The target was a bacterial protein of the DUF1877 family, and the binder was a nanobody of 121 residues.

Target sequence: MGIYCLFRPTKEEEAEKIRQNPDLTASLFYISPEIVRDDVYSIEKAWDNLHLLLTGEYTGIYCDNPGETPLEKAIMGGEEIGEALDYGPPRWLTPSEVVEILNVLSEISEKDLAKRVNDAFLAMTDLSYRNEKDVISYLTWAFTTMRDYYKLAADNAQGMLIMLS

Starting nanobody: QVQLVESGGGSVQAGGSLRLSCAASGYTDSISLMAWFRQAPGKGDERVAVIKTSNGRTNYADSVKGRFTISQDNAKNTVYLQMNSLKPEDTALYYCASTSFKNGEWTFGNWGQGTQVTVSS

Computed backbone of the complex, before any changes:
Amino acid sequence: MGIYCLFRPTKEEEAEKIRQNPDLTASLFYISPEIVRDDVYSIEKAWDNLHLLLTGEYTGIYCDNPGETPLEKAIMGGEEIGEALDYGPPRWLTPSEVVEILNVLSEISEKDLAKRVNDAFLAMTDLSYRNEKDVISYLTWAFTTMRDYYKLAADNAQGMLIMLS
Amino acid sequence: QVQLVESGGGSVQAGGSLRLSCAASGYTDSISLMAWFRQAPGKGDERVAVIKTSNGRTNYADSVKGRFTISQDNAKNTVYLQMNSLKPEDTALYYCASTSFKNGEWTFGNWGQGTQVTVSS
């Protein structure tokens, strides 16, 4: 079993509701303890290795020093909001931060991303025993999927809630 | 060029502790990450612990979480691995490595020669 990274394109007023009423936090992500809402999206377990690939930063479940650049914010940025669930509280990115992040993610081609997956990177991950083509496919899927989530939010003038689950 | 020299290995009974050191010299400004790896007999290399030298952030293999601690002394260009509650399966050649991350690209700096750790039951 592993920890998933969840993304929820979210209107600013919904984020404000959980700032005011932290008890509502889980209801923005789950229908029930075992069922994620239809408007919640995932890059599954890829989050920490993708963050490392893009930024050169390791992170833990409880990030003490959130990133300042758009690439650093894409997975681990944002203001803590609401209440802590199993793996900490969600993090909130404003609509303007979503647009900024989307722009930076859109500058990285799949070819550029694949070039970053090399022996030096793999040695620093928990993926070192996997076939390189499989790792490239896995991280490329996670990257393009995450970029599409940011595009969805940006197209609707929404912010983003990010939570480890 | 970066040169890495490990020290602090040895023999210890299960439940004991050891502290490994990895001293870096040469063009150490190029180092972004320092890592400890181990190679047990008949097994592949395992990344044990990593530290980002600029901010002190760490990452650990599941097999050593809670027992091992990586740390650094930037004034001495040295990283340490404090190994507590040692088990026979921790027996391995321990070595350090450096990598660089610049402009989205990862490159190796260098590898140490390693220091043997033997844990007897």

The site spanned two main stretches of the target. In one, a helix from L52 to T55 led into a loop bearing G56, E57 and Y58. The other, largely helical, ran from K115 to D126 and included A120, F121, A123 and M124. Residues are numbered sequentially along each chain, without an antibody numbering scheme.

All structures and mutation effects described here were inferred by computation, and none was measured. Each round mutated the baseline, the best design up to that point, and was compared with it.

## Round 1: F101H

The binder with F101H was predicted to underperform the baseline by a wide margin. In CDR3, F101 had rested against the target's T55 and G56. With histidine there, no reliable pose emerged, so the new contacts are unknown. A smaller, more polar ring may have covered this spot poorly.

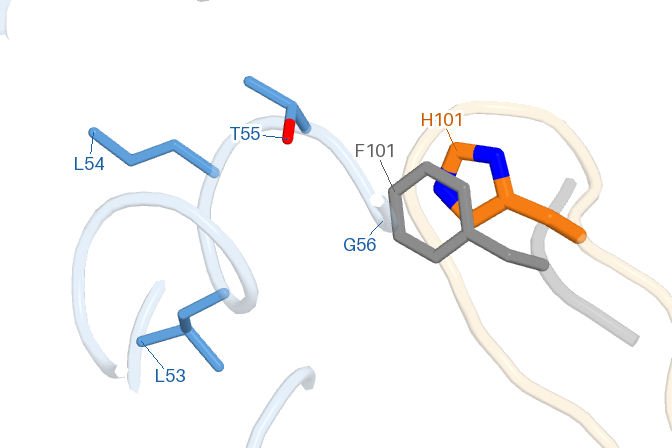
F101H near the target's L53, L54, T55 and G56, with the old side chain in gray, the new one in orange and target residues in blue. These views use one predicted model apiece and draw its polar contacts as dashes; the description keeps to bonds found in a majority of the models.

## Round 2: N55Y

In the model, N55Y appeared to leave the binder worse at binding the target. N55, in CDR2, had formed a hydrogen bond with the target's E57. The tyrosine variant could not be placed with confidence. Its longer side chain may have been unable to put a donor where asparagine had held one.

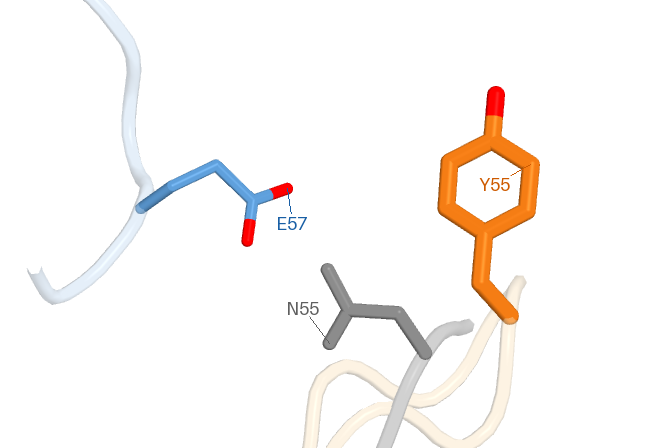
N55Y beside the target's E57.

## Round 3: L33F and E105I

The variant carrying L33F and E105I was predicted to bind better, and it became the baseline. In CDR1, L33 had lain against the target's Y58 and M124, and phenylalanine kept both while also reaching G56. In CDR3, E105 had made no lasting contact, and isoleucine only grazed the target's R116. The binder's R47 stopped packing against the target's T125.

The broader ring offers a plausible explanation, but the mutations arrived together, so this round could credit neither alone.

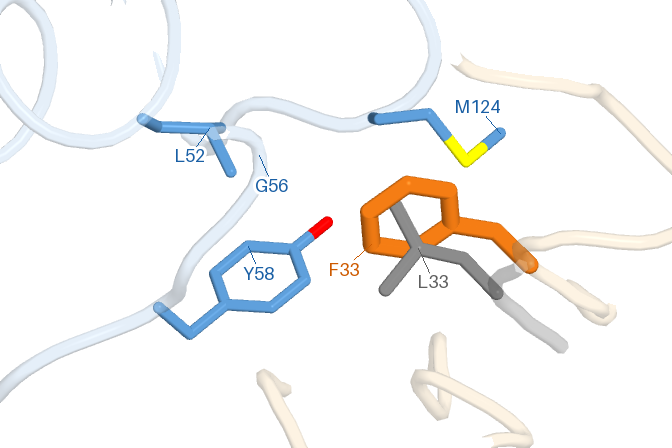
L33F among the target's L52, G56, Y58 and M124.

## Round 4: N59W

After N59W, modelled binding moved downward relative to the baseline. Like the asparagine before it, this CDR2 tryptophan leaned on the target's Y58, and it added a hydrogen bond to the backbone of the target's T59. The binder's R47 and I105 also gained contacts.

However, the binder's F33 and A35 lost the target's M124, and its K52 lost a hydrogen bond to the target's G56 backbone. The bulky ring seemed to have shifted the binder, trading central contacts for peripheral ones.

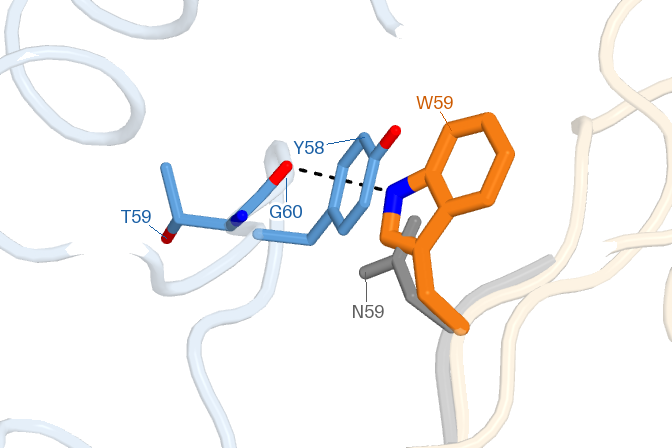
N59W near the target's Y58, T59 and G60, with the old binder laid onto the new pose.

## Round 5: V50Y

The binder was changed by V50Y, and the predicted result was weaker binding. Valine and tyrosine at this CDR2 position both touched the target's Y58 and M124. Although the binder's I105 settled against the target's R116, its F33 lost Y58 and its A35 lost M124. The larger side chain probably crowded its neighbours without reaching any new partner.

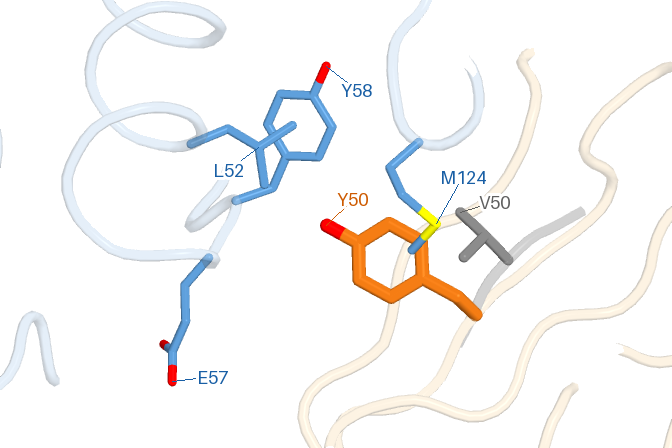
V50Y among the target's L52, E57, Y58 and M124.

## Round 6: T99V

The binder with T99V was predicted to outbind the baseline by a wide margin, and it took over as the baseline. This CDR3 position sat against the target's M124 both before and after, so the contacts alone did not explain the gain.

Valine has nearly the shape of threonine, with a methyl group in place of the hydroxyl. Burying a hydroxyl without a partner is costly, and a fully nonpolar side chain likely suited the methionine better.

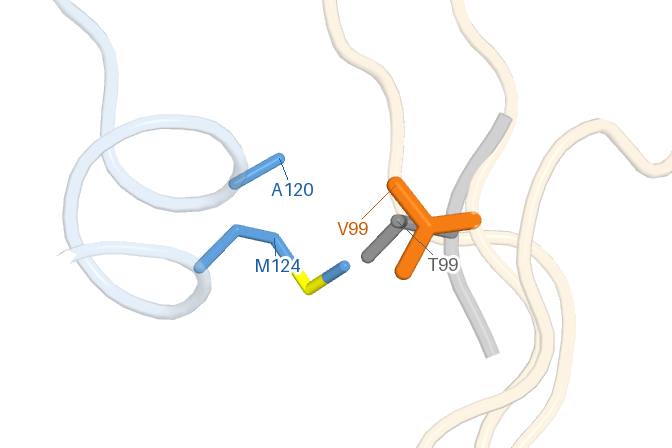
T99V beside the target's A120 and M124.

## Round 7: V50T

In the model, V50T left the binder about as good at binding as before, and valine stayed. Threonine preserved the CDR2 contacts with the target's Y58 and M124 and added a hydrogen bond to Y58. Meanwhile, the binder's A35 lost touch with M124, and its R47 lost a hydrogen bond to that residue's backbone.

This was the chemical reverse of the previous round, but here the hydroxyl found a partner, which may have offset the losses. Unlike tyrosine, threonine also kept the position small.

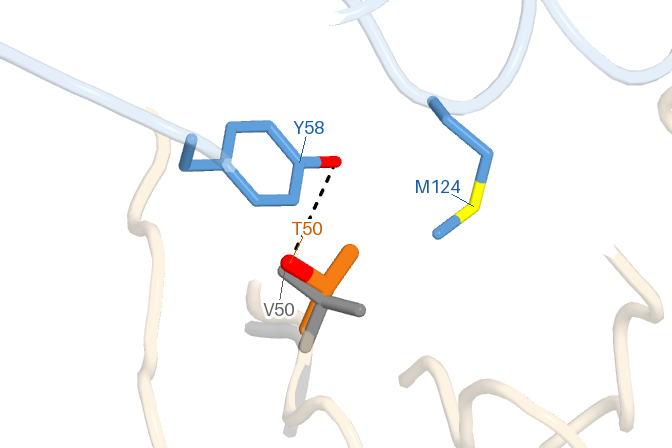
V50T beside the target's Y58 and M124.

## Round 8: I105P and T107N

The variant with I105P and T107N was predicted to bind far worse and was dropped. In CDR3, I105 had brushed the target's R116 and N118, and proline brushed these and K115. Position 107 only skimmed the target's A120, as either threonine or asparagine.

Such faint contacts did not account for the loss. Proline restricts the backbone and asparagine lacks threonine's branching, so either might have unsettled the loop around the binder's W106.

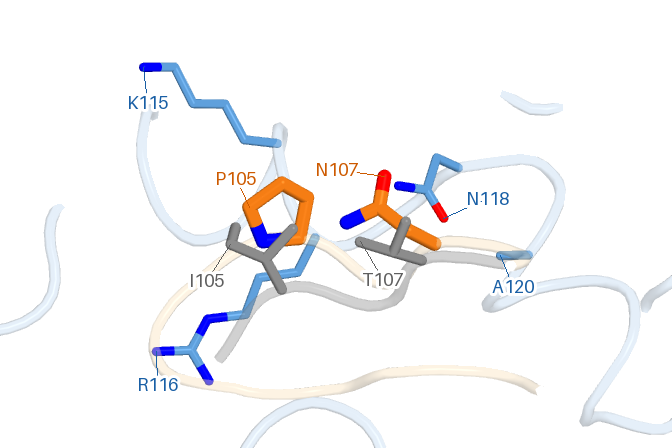
I105P and T107N near the target's K115, R116, N118 and A120.

## Round 9: F101K

With F101K, computed binding fell far below the baseline. Where phenylalanine had pressed against the target's T55 and G56, lysine hardly reached them. Nearby in CDR3, W106 lost the target's G56 and F108 lost D119, although I105 gained K115 and R116.

Glycine has no side chain, so it leaves backbone open for a flat group to cover. Together with the histidine result, this suggested a preference for a large, nonpolar ring.

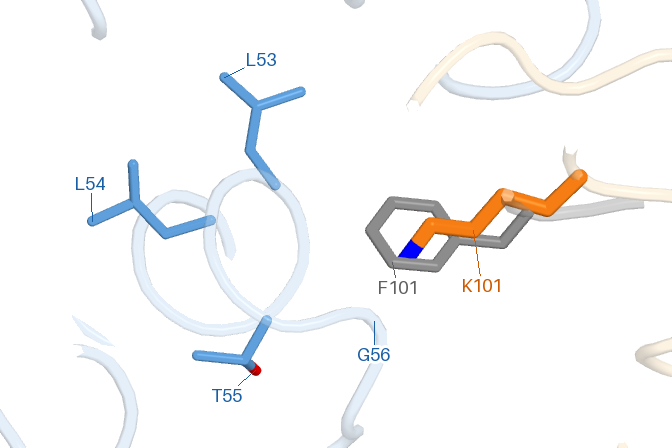
F101K near the target's L53, L54, T55 and G56.

## Round 10: K52L

The binder received K52L, and a severe impairment of binding was predicted. In CDR2, K52 had lain along the target's E57, formed a salt bridge with it and donated a hydrogen bond to the G56 backbone. Leucine kept only the packing. The binder's A35 and R47 also came away from the target's M124.

Lysine's charged tip had served two acceptors at once, and leucine could serve neither, which probably explained the loss.

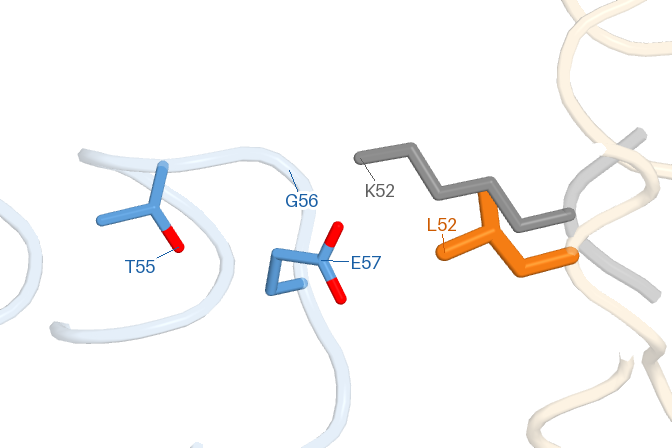
K52L beside the target's T55, G56 and E57.

## Round 11: I105Y

The binder with I105Y roughly matched the baseline in predicted binding, so isoleucine was retained. Isoleucine had made only glancing contact with the target's R116 and N118. Tyrosine lay against the target's K115 and R116 and formed a hydrogen bond with D112. These additions may have been worth little because they sat at the rim, where water competes for polar groups.

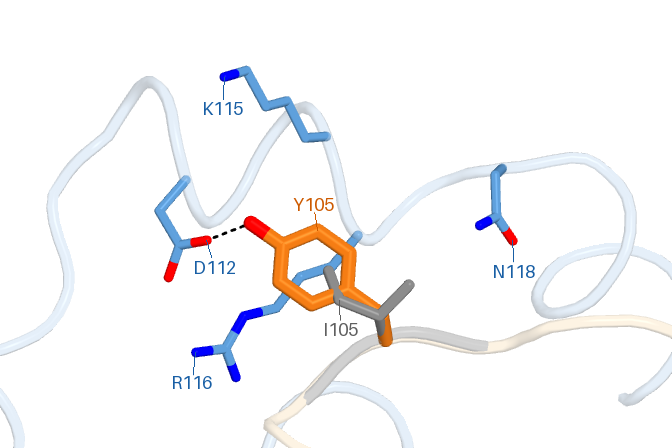
I105Y near the target's D112, K115, R116 and N118.

## Round 12: F33M

In the model, F33M appeared to make the nanobody a poorer binder. Methionine still met the target's Y58 and M124 but no longer reached G56. In CDR2, K52 lost its hydrogen bond to that glycine, and R57 lost its salt bridge with the target's E57. In CDR3, F108 left the target's D119 while I105 gained R116.

Being nonpolar was apparently not enough at position 33. The rigid ring may also have helped hold the neighbouring polar contacts in register.

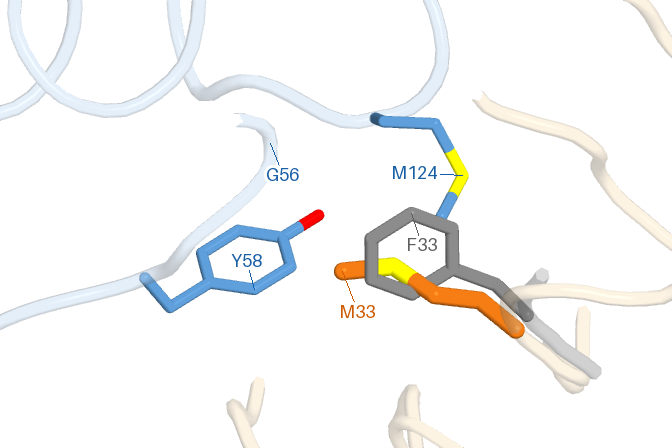
F33M beside the target's G56, Y58 and M124.

## Round 13: S32L

The S32L variant was predicted to bind worse and was set aside. Neither serine nor leucine at this CDR1 position made a stable contact with the target. Even so, the binder's K52 lost its hydrogen bond to the target's G56, while its I105 gained R116. Any effect was presumably indirect, perhaps through the shape of the loop carrying F33.

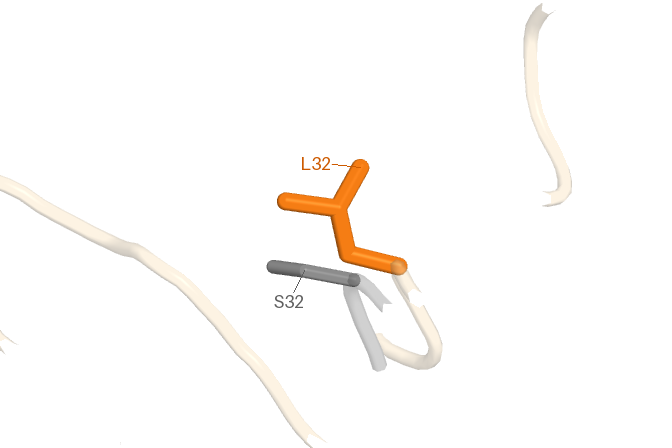
S32L, with no target residue close enough to be drawn.

## Round 14: W106F

After W106F, modelled binding moved upward, and this variant became the baseline. The CDR3 tryptophan had nestled among the target's L52, G56, A120, F121 and M124. Phenylalanine kept all but G56 and preserved the hydrogen bond from its backbone to the target's N118. The binder's A35 lost contact with M124.

The contacts alone did not explain the gain. The smaller ring, which has no polar nitrogen, may have fitted this hydrophobic patch more comfortably.

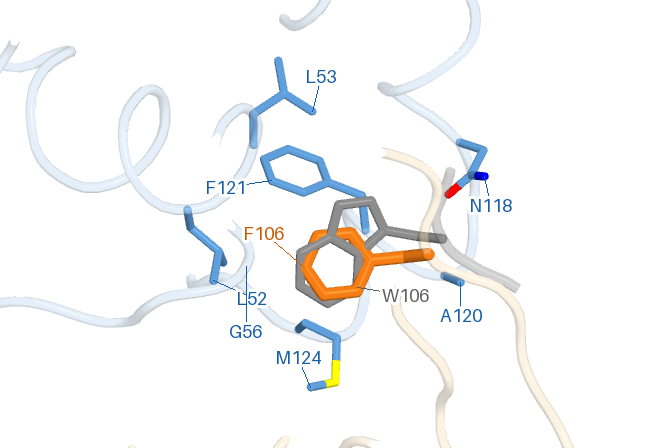
W106F among the target's L52, G56, N118, A120, F121 and M124.

## Round 15: N55H

The binder was changed by N55H, with essentially no net effect on predicted binding, and asparagine remained. Histidine reproduced the CDR2 hydrogen bond to the target's E57. It can present a donor nitrogen at about the same reach as asparagine, which may be why it was tolerated where the longer tyrosine had not been.

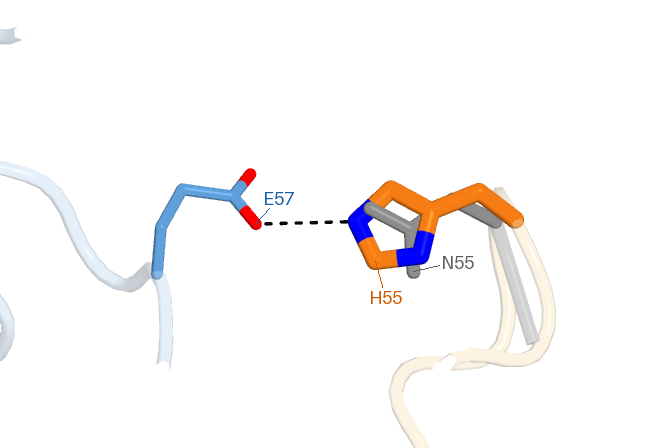
N55H beside the target's E57.

## Round 16: F33S

The binder with F33S was predicted to fall short of the baseline. Phenylalanine had spanned the target's G56, Y58 and M124, whereas serine held on to none of them. The binder's K52 again lost its hydrogen bond to G56. In CDR3, F106 gained the target's G56 but lost M124, and F108 lost D119. Removing the ring likely left a gap that loosened the surrounding packing.

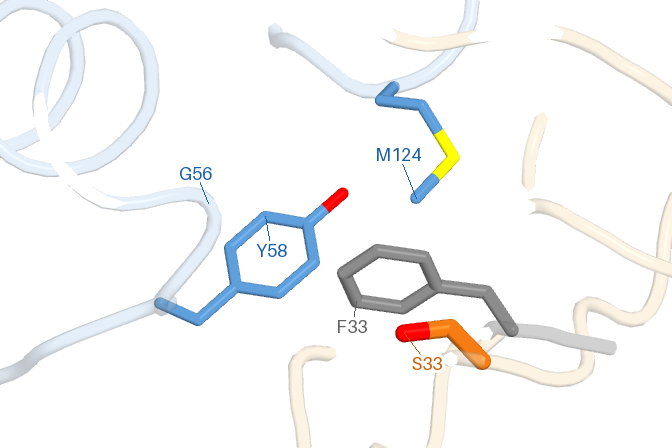
F33S near the target's G56, Y58 and M124.

## Round 17: F33L and V50I

In the model, F33L and V50I together left the binder worse at binding, and neither was kept. Leucine touched only the target's Y58, giving up G56 and M124, while isoleucine retained valine's contacts with Y58 and M124. Elsewhere on the binder, F37 gained M124, F106 gained G56 and F108 lost D119.

The outcome agreed with the other replacements of F33, but extra bulk at position 50 could also have contributed.

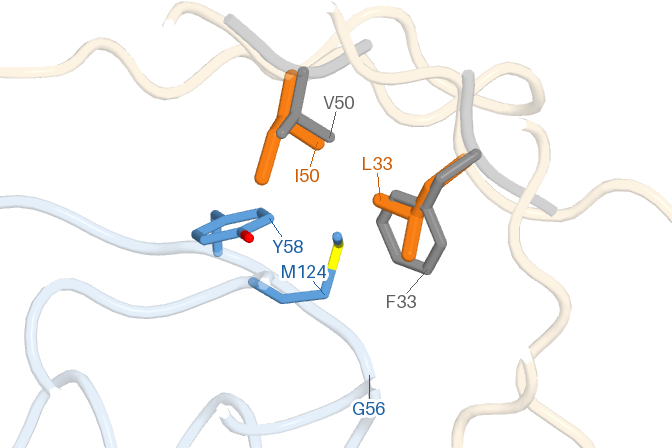
F33L and V50I beside the target's G56, Y58 and M124.

## The final design

The best design overall came from round 14 and carried L33F, T99V, E105I and W106F. It was predicted to bind far better than the starting nanobody, and its interface was modelled with confidence.

Final nanobody: QVQLVESGGGSVQAGGSLRLSCAASGYTDSISFMAWFRQAPGKGDERVAVIKTSNGRTNYADSVKGRFTISQDNAKNTVYLQMNSLKPEDTALYYCASVSFKNGIFTFGNWGQGTQVTVSS

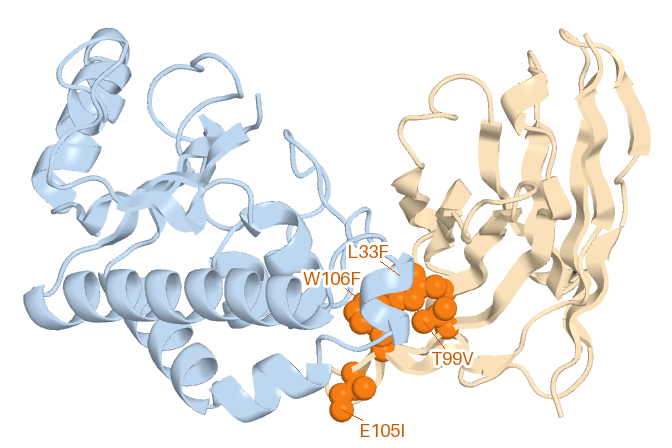
The whole final complex, with the target in pale blue, the binder in pale orange and the side chains that differ from the start as orange spheres.

## What this target wants

The predictions favored a close, nonpolar fit around the target's M124. On the binder, that meant phenylalanine at 33, a small branched residue at 50, valine over threonine at 99 and phenylalanine over tryptophan at 106. The binder's F101 covered the target's T55 and G56 and tolerated neither replacement tried. Its F37 and F108 lay against the target's A123, and its R47 against M124, though these three were never varied.

At the target's E57, the predictions favored positive charges and hydrogen bond donors. The binder's K52 mattered greatly, R57 supplied a second salt bridge, and position 55 accepted asparagine or histidine.

The changes to avoid, by these predictions, were large rings at binder positions 50, 55 and 59, loss of the phenyl ring at 33 or 101, leucine at 32 or 52, and proline at 105 paired with asparagine at 107. Extra contacts at the rim brought no clear benefit, while side chains matched in size and polarity to the center of the site did best.